User: The target is a DUF3562 domain-containing protein from Microbacteriaceae, and the design is an 85-residue minibinder. Where do they meet?

Target sequence: MTTDVSDEDIIQQVTGRLVEKNPTVAQPEIEALVREEFAGLAGRPVHDYLSVLTERAVKKRIKKGSAG

Starting design: SEIERILAELAAIAKDKSLSEDEKQDRFNKYFEKLLIHLQDDKSLSRKEKEKYADRGLKILRSMEKDMPDFAESRMAVVRKVVNQ

Predicted complex (target, then binder):
Amino acid sequence: MTTDVSDEDIIQQVTGRLVEKNPTVAQPEIEALVREEFAGLAGRPVHDYLSVLTERAVKKRIKKGSAG
Amino acid sequence: SEIERILAELAAIAKDKSLSEDEKQDRFNKYFEKLLIHLQDDKSLSRKEKEKYADRGLKILRSMEKDMPDFAESRMAVVRKVVNQ
């Protein structure tokens, strides 16, 4: 089993932080972006770094989306 | 050692005034992941050695905190998490 409680914890934590920082974006939209970016990063060698990488990737997409 | 070389590169990138913020972050992230791999996986390092190298990484990150607070803070949290495992 490749997805477990640890992965869901990362997704929930990153989603929560991004929702707090981006109150004009709906939580389901942020969660979908987080899940998409996390899935692309999940094979990287340091699992504890995934939250940071995922958050950066989603922040950039939120910023890009609002600019245009 | 490889960790000391990595830490030297991180310190050099942190101090480099010629890099844009995005360039500095991208280059830092590359070497930062390598540091984390060593802290996580290098079984030749004692707990005390891991803590020593982690403290050096934290010191470098603190030097970046004024200019890039979110970048530095998030990565300091990761260092602490990896070392405490």

Expert: The site spans a target loop, Arg44, Pro45 and Val46, and a helical surface carrying Asp48, Tyr49, Val52 and Arg56. The binder's second helix runs from Arg56 past Tyr49 to the loop, while its fourth covers Asp48 and Val52. All structures and binding effects here are computed predictions, not measurements.

User: The first trial makes Glu33Met, Arg75Gln, Lys81Arg and Gln85Arg in the binder. Is that enhancing, neutral or detrimental for affinity?

Expert: Detrimental, by prediction, so the start remains the running best. Binder Glu33 originally forms a salt bridge with target Arg44, Arg75 rests on target Val52, and Lys81 and Gln85 meet target Asp48. The variant cannot be placed reliably. Losing the salt bridge may matter, but no mutation is isolated.

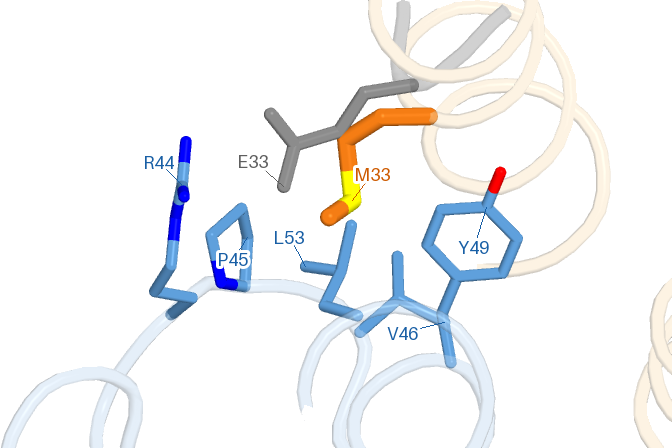
Glu33Met, with the old side chain gray, the new one orange, and target residues including Arg44 and Tyr49 blue. In every panel, a dashed line is a polar contact in that particular model; the text goes by what most predictions agree on, which may be fewer bonds.

User: Does Ile37Val disrupt association with the target?

Expert: No, predicted association is promoted, and this becomes the running best. Valine, one carbon smaller, keeps isoleucine's contact with target Pro45, and binder Glu33 now touches that proline too. The smaller side chain may let the second helix settle against the loop.

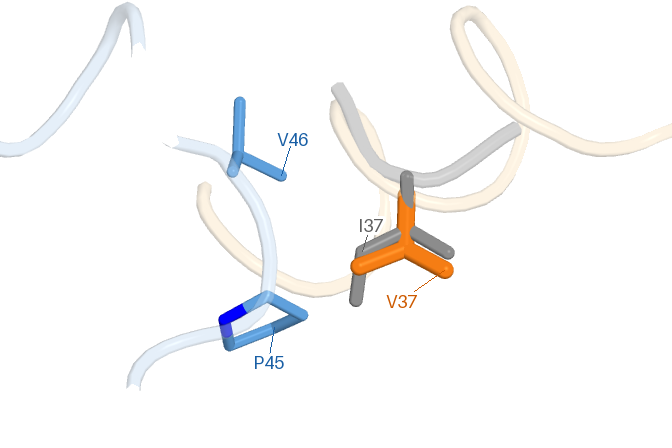
Ile37Val beside target Pro45 and Val46.

User: Does Lys81Gln make the association less stable?

Expert: Yes, it is predicted to be far less stable, so lysine stays. In the running best, this fourth-helix lysine lies against target Asp48 and forms a salt bridge with it. Neutral glutamine cannot pair charges, a likely cause of the loss, although the variant's own position is uncertain.

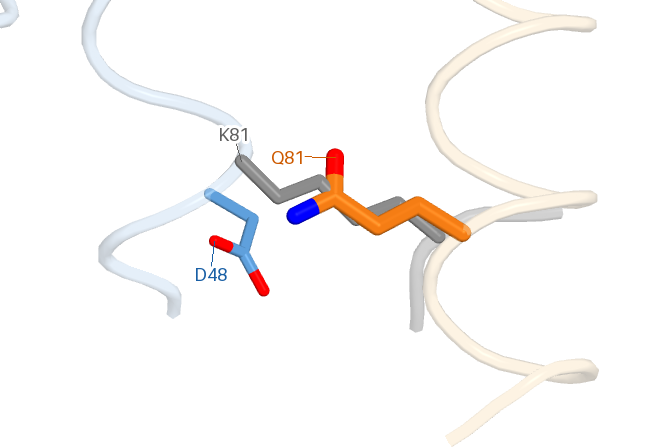
Lys81Gln near target Asp48, with the variant laid onto the earlier design's pose.

User: Asn29Asp, Glu33Leu, Asp70Glu and Ser74Glu: keep or toss?

Expert: Toss; predicted binding worsens greatly. Binder Asp29 still hydrogen-bonds to target Tyr49, and Glu70 gains salt bridges to target Lys21 and Lys59. However, Leu33 gives up the bridge to target Arg44, and Glu74 puts a negative charge near target Glu55. Binder Gln40 and Arg75 also lose contacts. These costs seem to outweigh the new bridges.

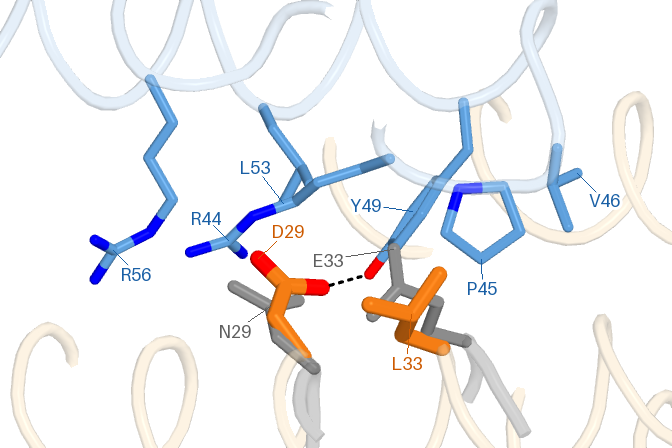
Glu33Leu and Asn29Asp with target Arg44, Tyr49 and Leu53.

User: How would you classify the effect of Asp22Glu, Asp26Tyr and Gln85Tyr on affinity?

Expert: Strongly detrimental in the prediction, so none is kept. Binder Asp22 has a backbone hydrogen bond with target Arg56, Asp26 pairs with target Arg56 and Lys60, and Gln85 hydrogen-bonds to target Asp48. No dependable arrangement emerges for the variant. Removing an acid from that basic patch plausibly contributes.

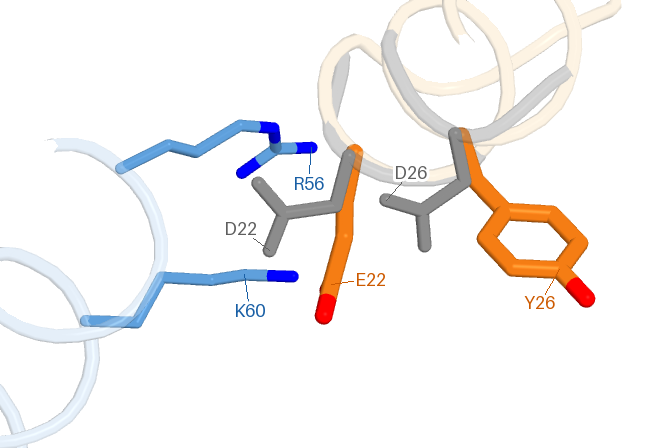
Asp26Tyr and Asp22Glu overlaid on the earlier pose, near target Arg56 and Lys60.

User: Does Ser63Thr disrupt the association?

Expert: No, predicted association is essentially unaffected, and the running best keeps serine. The position lies in the binder's third helix, where neither side chain makes steady contact with the target.

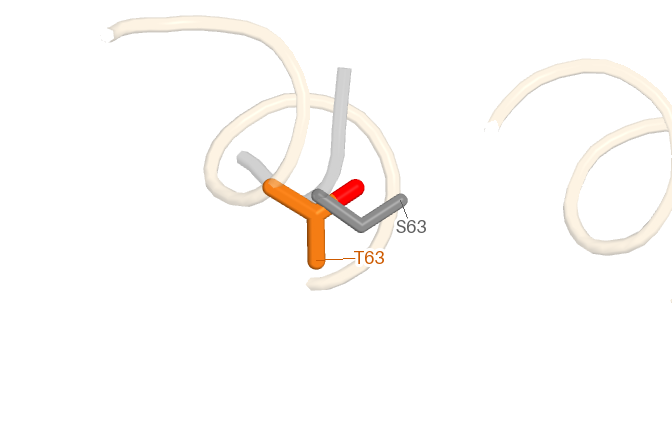
Ser63Thr, with no target residue close enough to draw.

User: Do Glu33Leu, Leu36Ile, Asp70Phe and Phe71Met make the complex less stable?

Expert: Yes, much less stable as modelled, and they are dropped. Binder positions 70 and 71 have no steady contacts beforehand, whereas Glu33 pairs with target Arg44 and Leu36 nestles against target Val46 and Tyr49. Lost charge or altered branching could spoil that fit, but the variant's placement is too uncertain to tell.

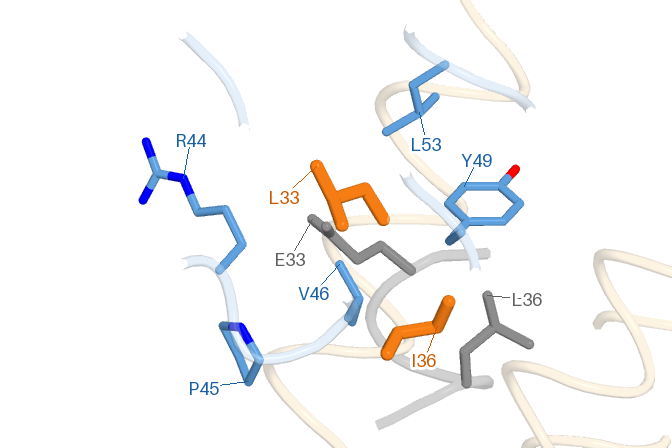
Glu33Leu and Leu36Ile near target Arg44, Val46 and Tyr49.

User: Gln25Glu, Asn29Thr and Phe32Met: keep or toss, binding-wise?

Expert: Keep; predicted binding improves, and all three join Val37 in the running best. Binder Glu25 turns a hydrogen bond to target Arg56 into a salt bridge. Thr29 replaces asparagine's hydrogen bond to target Tyr49 with one involving the backbone, and adds packing there. Flexible Met32 takes over phenylalanine's contact with the same tyrosine, while binder Ser74 eases off target Val52. Better charge pairing and a closer fit may both help, but their shares cannot be separated.

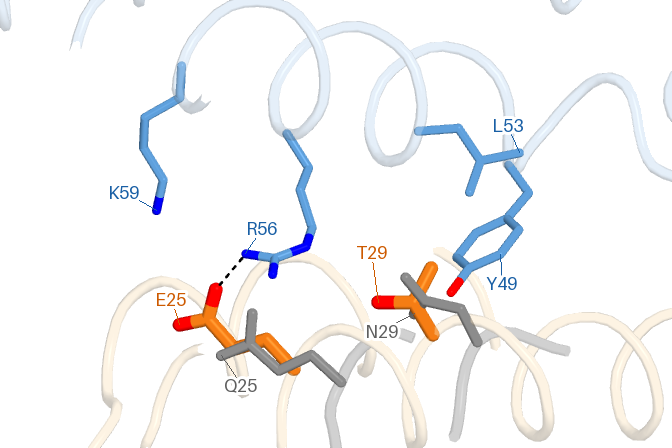
Asn29Thr and Gln25Glu with target Tyr49, Leu53, Arg56 and Lys59.

User: Are Glu25Ile, Asp26Val and Val78Ile together enhancing, neutral or detrimental?

Expert: Highly detrimental to computed affinity, so the running best stands. Hydrophobic side chains replace two acids that serve target Arg56 and Lys60, and position 78 grows where valine already meets target Asp48 and Tyr49. The new contacts are unresolved, but leaving the basic patch with fewer partners is probably costly.

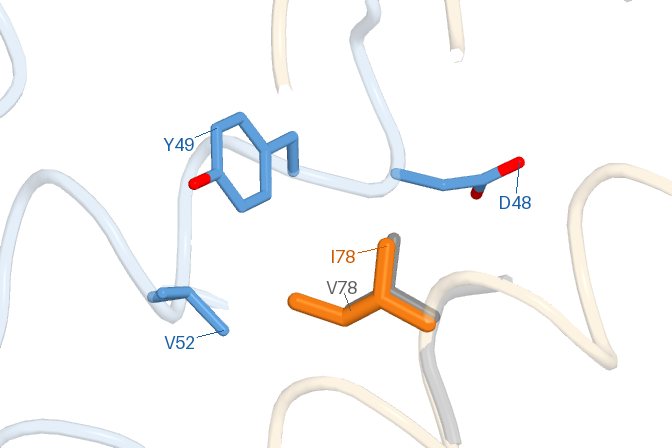
Val78Ile superimposed on the earlier pose, beside target Asp48, Tyr49 and Val52.

User: Does Thr29Lys disrupt the association?

Expert: Yes, predicted association is severely disrupted, so threonine stays. It fits closely against target Tyr49, while the lysine variant finds no convincing placement. Lysine may be too long for this spot, and its positive charge may be unwelcome near target Arg56.

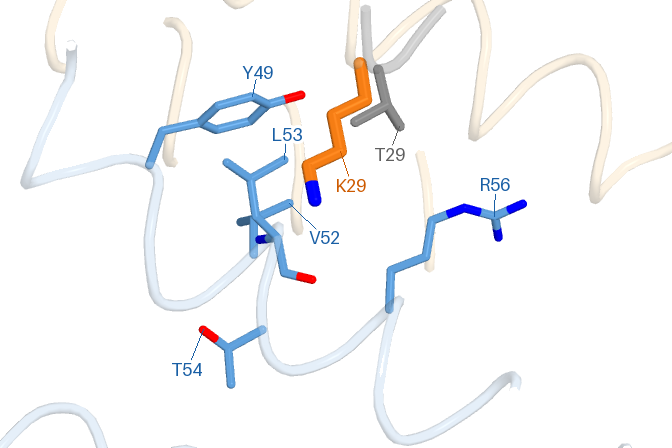
Thr29Lys laid onto the earlier pose, among target Tyr49, Val52, Leu53 and Arg56.

User: Do Asp41Thr, Asp55Glu, Arg75Tyr and Val82Met lower the stability of the association?

Expert: Yes, predicted stability falls sharply, and none is carried forward. Binder positions 41 and 55 make no steady contact either way. Tyr75 keeps arginine's contact with target Val52 and adds target Tyr49, while Met82 leans on target Val46, which valine only grazes. These added contacts do not explain the decline.

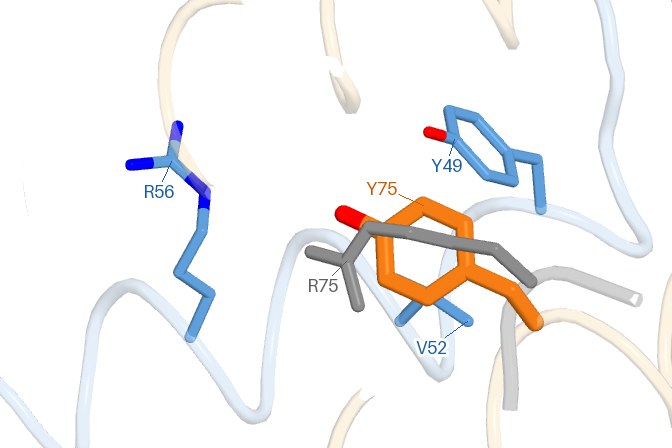
Arg75Tyr with target Tyr49, Val52 and Arg56.

User: Keep or toss Glu25Arg, Glu33Asp, Arg75Leu and Lys81Arg?

Expert: Toss; binding is expected to be far worse. The original residues bridge to target Arg56, Arg44 and Asp48 and cover Val52, and the variant has no trustworthy pose. Binder Arg25 might repel target Arg56, and the shorter Asp33 might not reach target Arg44 despite keeping its charge.

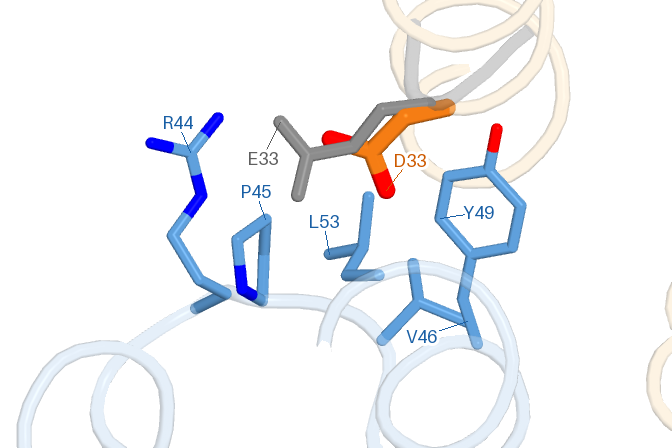
Glu33Asp overlaid on the earlier pose, near target Arg44, Pro45 and Tyr49.

User: Classify the effect of Glu25Pro on affinity.

Expert: Strongly detrimental, according to the prediction, so glutamate remains. It lies along target Arg56 and pairs with its charge. Proline offers no charge and lacks the backbone hydrogen that helps hold a helix together. Either could matter, since the variant's binding geometry is unclear.

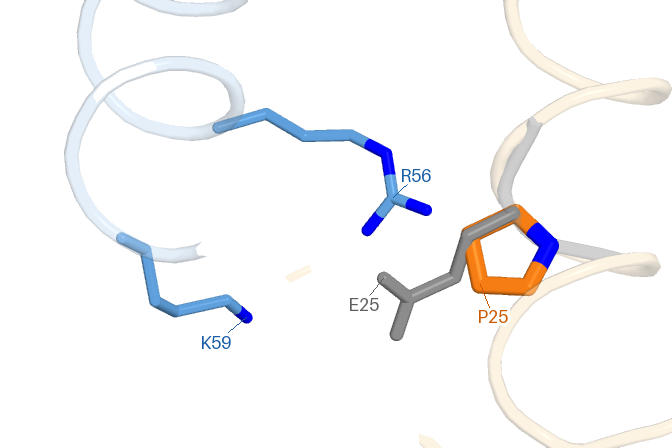
Glu25Pro set onto the earlier pose, beside target Arg56 and Lys59.

User: Do Asp22Thr, Glu25Gln, Glu33Trp and Gln40His disrupt the association?

Expert: Yes, modelled association is badly disrupted, leaving the running best unchanged. The three binder acids form salt bridges with target Lys63, Arg56 and Arg44 respectively, and Gln40 hydrogen-bonds to the backbone of target Pro45. The variant cannot be positioned with confidence, perhaps because charge pairing is removed at both ends of the helix.

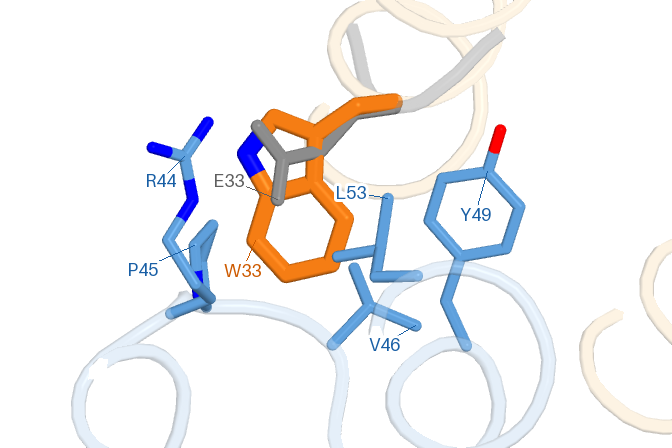
Glu33Trp with target Arg44, Pro45, Val46 and Tyr49.

User: Do Glu9Ser, Lys24Arg, Ser63Thr and Glu73His make the association less stable?

Expert: No, it is predicted to become more stable, and all four enter the running best. There is one in each binder helix, and none steadily touches the target before or after, so contacts do not explain the gain. Ser63Thr is about neutral alone in its earlier trial, and no single mutation can be credited here.

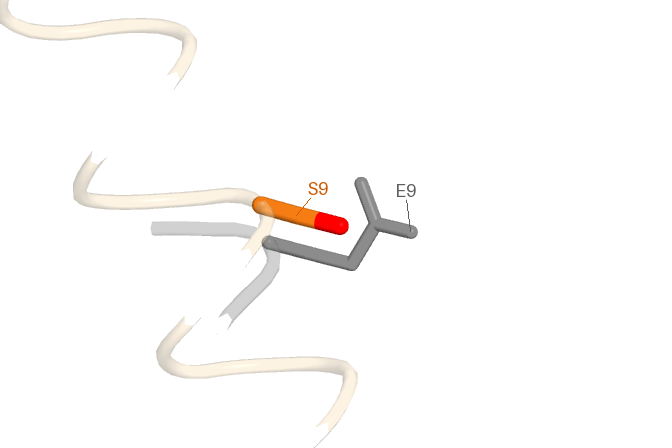
Glu9Ser, with no target residue near enough to show.

User: Ser74Trp: keep or toss?

Expert: Toss; computed binding worsens. Serine only brushes target Val52, whereas tryptophan spreads over target Arg17, Ser51, Val52 and Glu55. Binder Asp70 gains a bridge to that arginine but nears the like-charged glutamate. Meanwhile, binder Glu33 and Val78 lose their packing against target Pro45 and Asp48. The bulky ring may shift the binder out of its earlier fit.

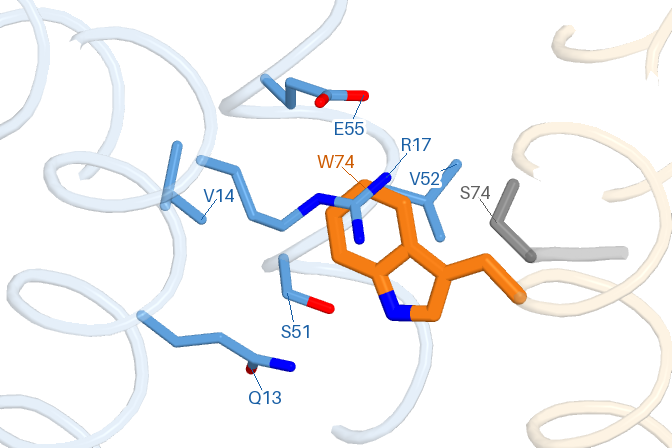
Ser74Trp among target Arg17, Ser51, Val52 and Glu55.

User: Is the trial with Thr29Asp, Met32Gln and Arg75Tyr enhancing, neutral or detrimental?

Expert: Very detrimental to predicted affinity, so it is set aside. Binder Asp29 hydrogen-bonds to target Tyr49 and gains a bridge to target Arg56, and Tyr75 also engages that tyrosine. However, threonine's packing against it disappears, Gln32 hardly reaches it, and binder Asp22 loses its backbone hydrogen bond with target Arg56. The new contacts may be poor substitutes for the second helix's nonpolar fit around the ring.

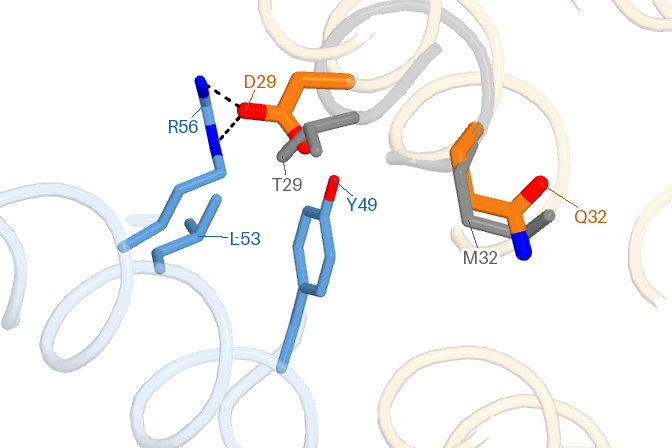
Thr29Asp and Met32Gln with target Tyr49, Leu53 and Arg56.

User: Do Glu33Phe, Gln40Met and Arg75Glu disrupt the association?

Expert: Yes, the predicted disruption is large, and the running best holds. Phenylalanine cannot form the salt bridge to target Arg44, methionine cannot supply glutamine's hydrogen bond to target Pro45, and glutamate reverses the charge beside target Val52. Any of these may contribute, as the variant's contacts cannot be established.

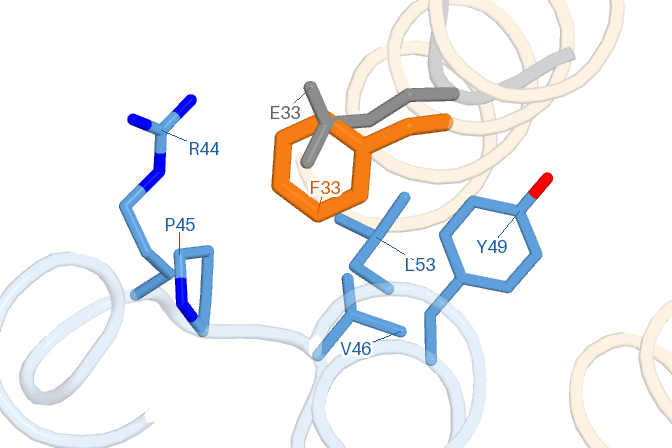
Glu33Phe near target Arg44, Pro45 and Tyr49.

User: Which design is best overall?

Expert: The one carrying Glu9Ser, Lys24Arg, Gln25Glu, Asn29Thr, Phe32Met, Ile37Val, Ser63Thr and Glu73His. It is predicted to bind far better than the start, with a confidently modelled interface.

Final design: SEIERILASLAAIAKDKSLSEDEREDRFTKYMEKLLVHLQDDKSLSRKEKEKYADRGLKILRTMEKDMPDFAHSRMAVVRKVVNQ

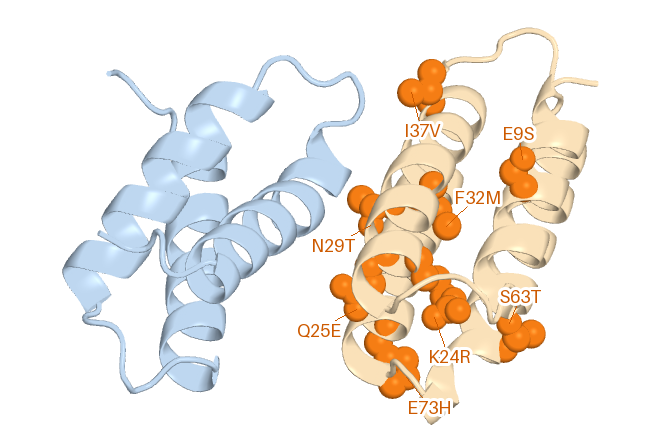
The whole final complex, with the target pale blue, the binder pale orange, and side chains that differ from the start as orange spheres.

User: What does this target want from a binder?

Expert: The predictions favor a second helix with acids flanking a compact nonpolar center. Binder Asp22, Glu25 and Asp26 face target Arg56, Lys59, Lys60 and Lys63, while binder Glu33 pairs with target Arg44. Binder Thr29, Met32 and Leu36 surround target Tyr49. At the loop, a small hydrophobic Val37 touches target Pro45, and binder Gln40 hydrogen-bonds to that proline's backbone.

On the fourth helix and tail, they favor positive Lys81 opposite target Asp48, accompanied by binder Val78 and Gln85, with Arg75 over target Val52.

Single mutations argue against proline at binder position 25, lysine at 29, tryptophan at 74 and glutamine at 81. Replacing binder Asp26, Glu33 or Arg75 also fares poorly every time, though only in combinations. Overall, the predictions favor preserving charge pairs and the close fit around target Tyr49 over adding bulk to make more contacts.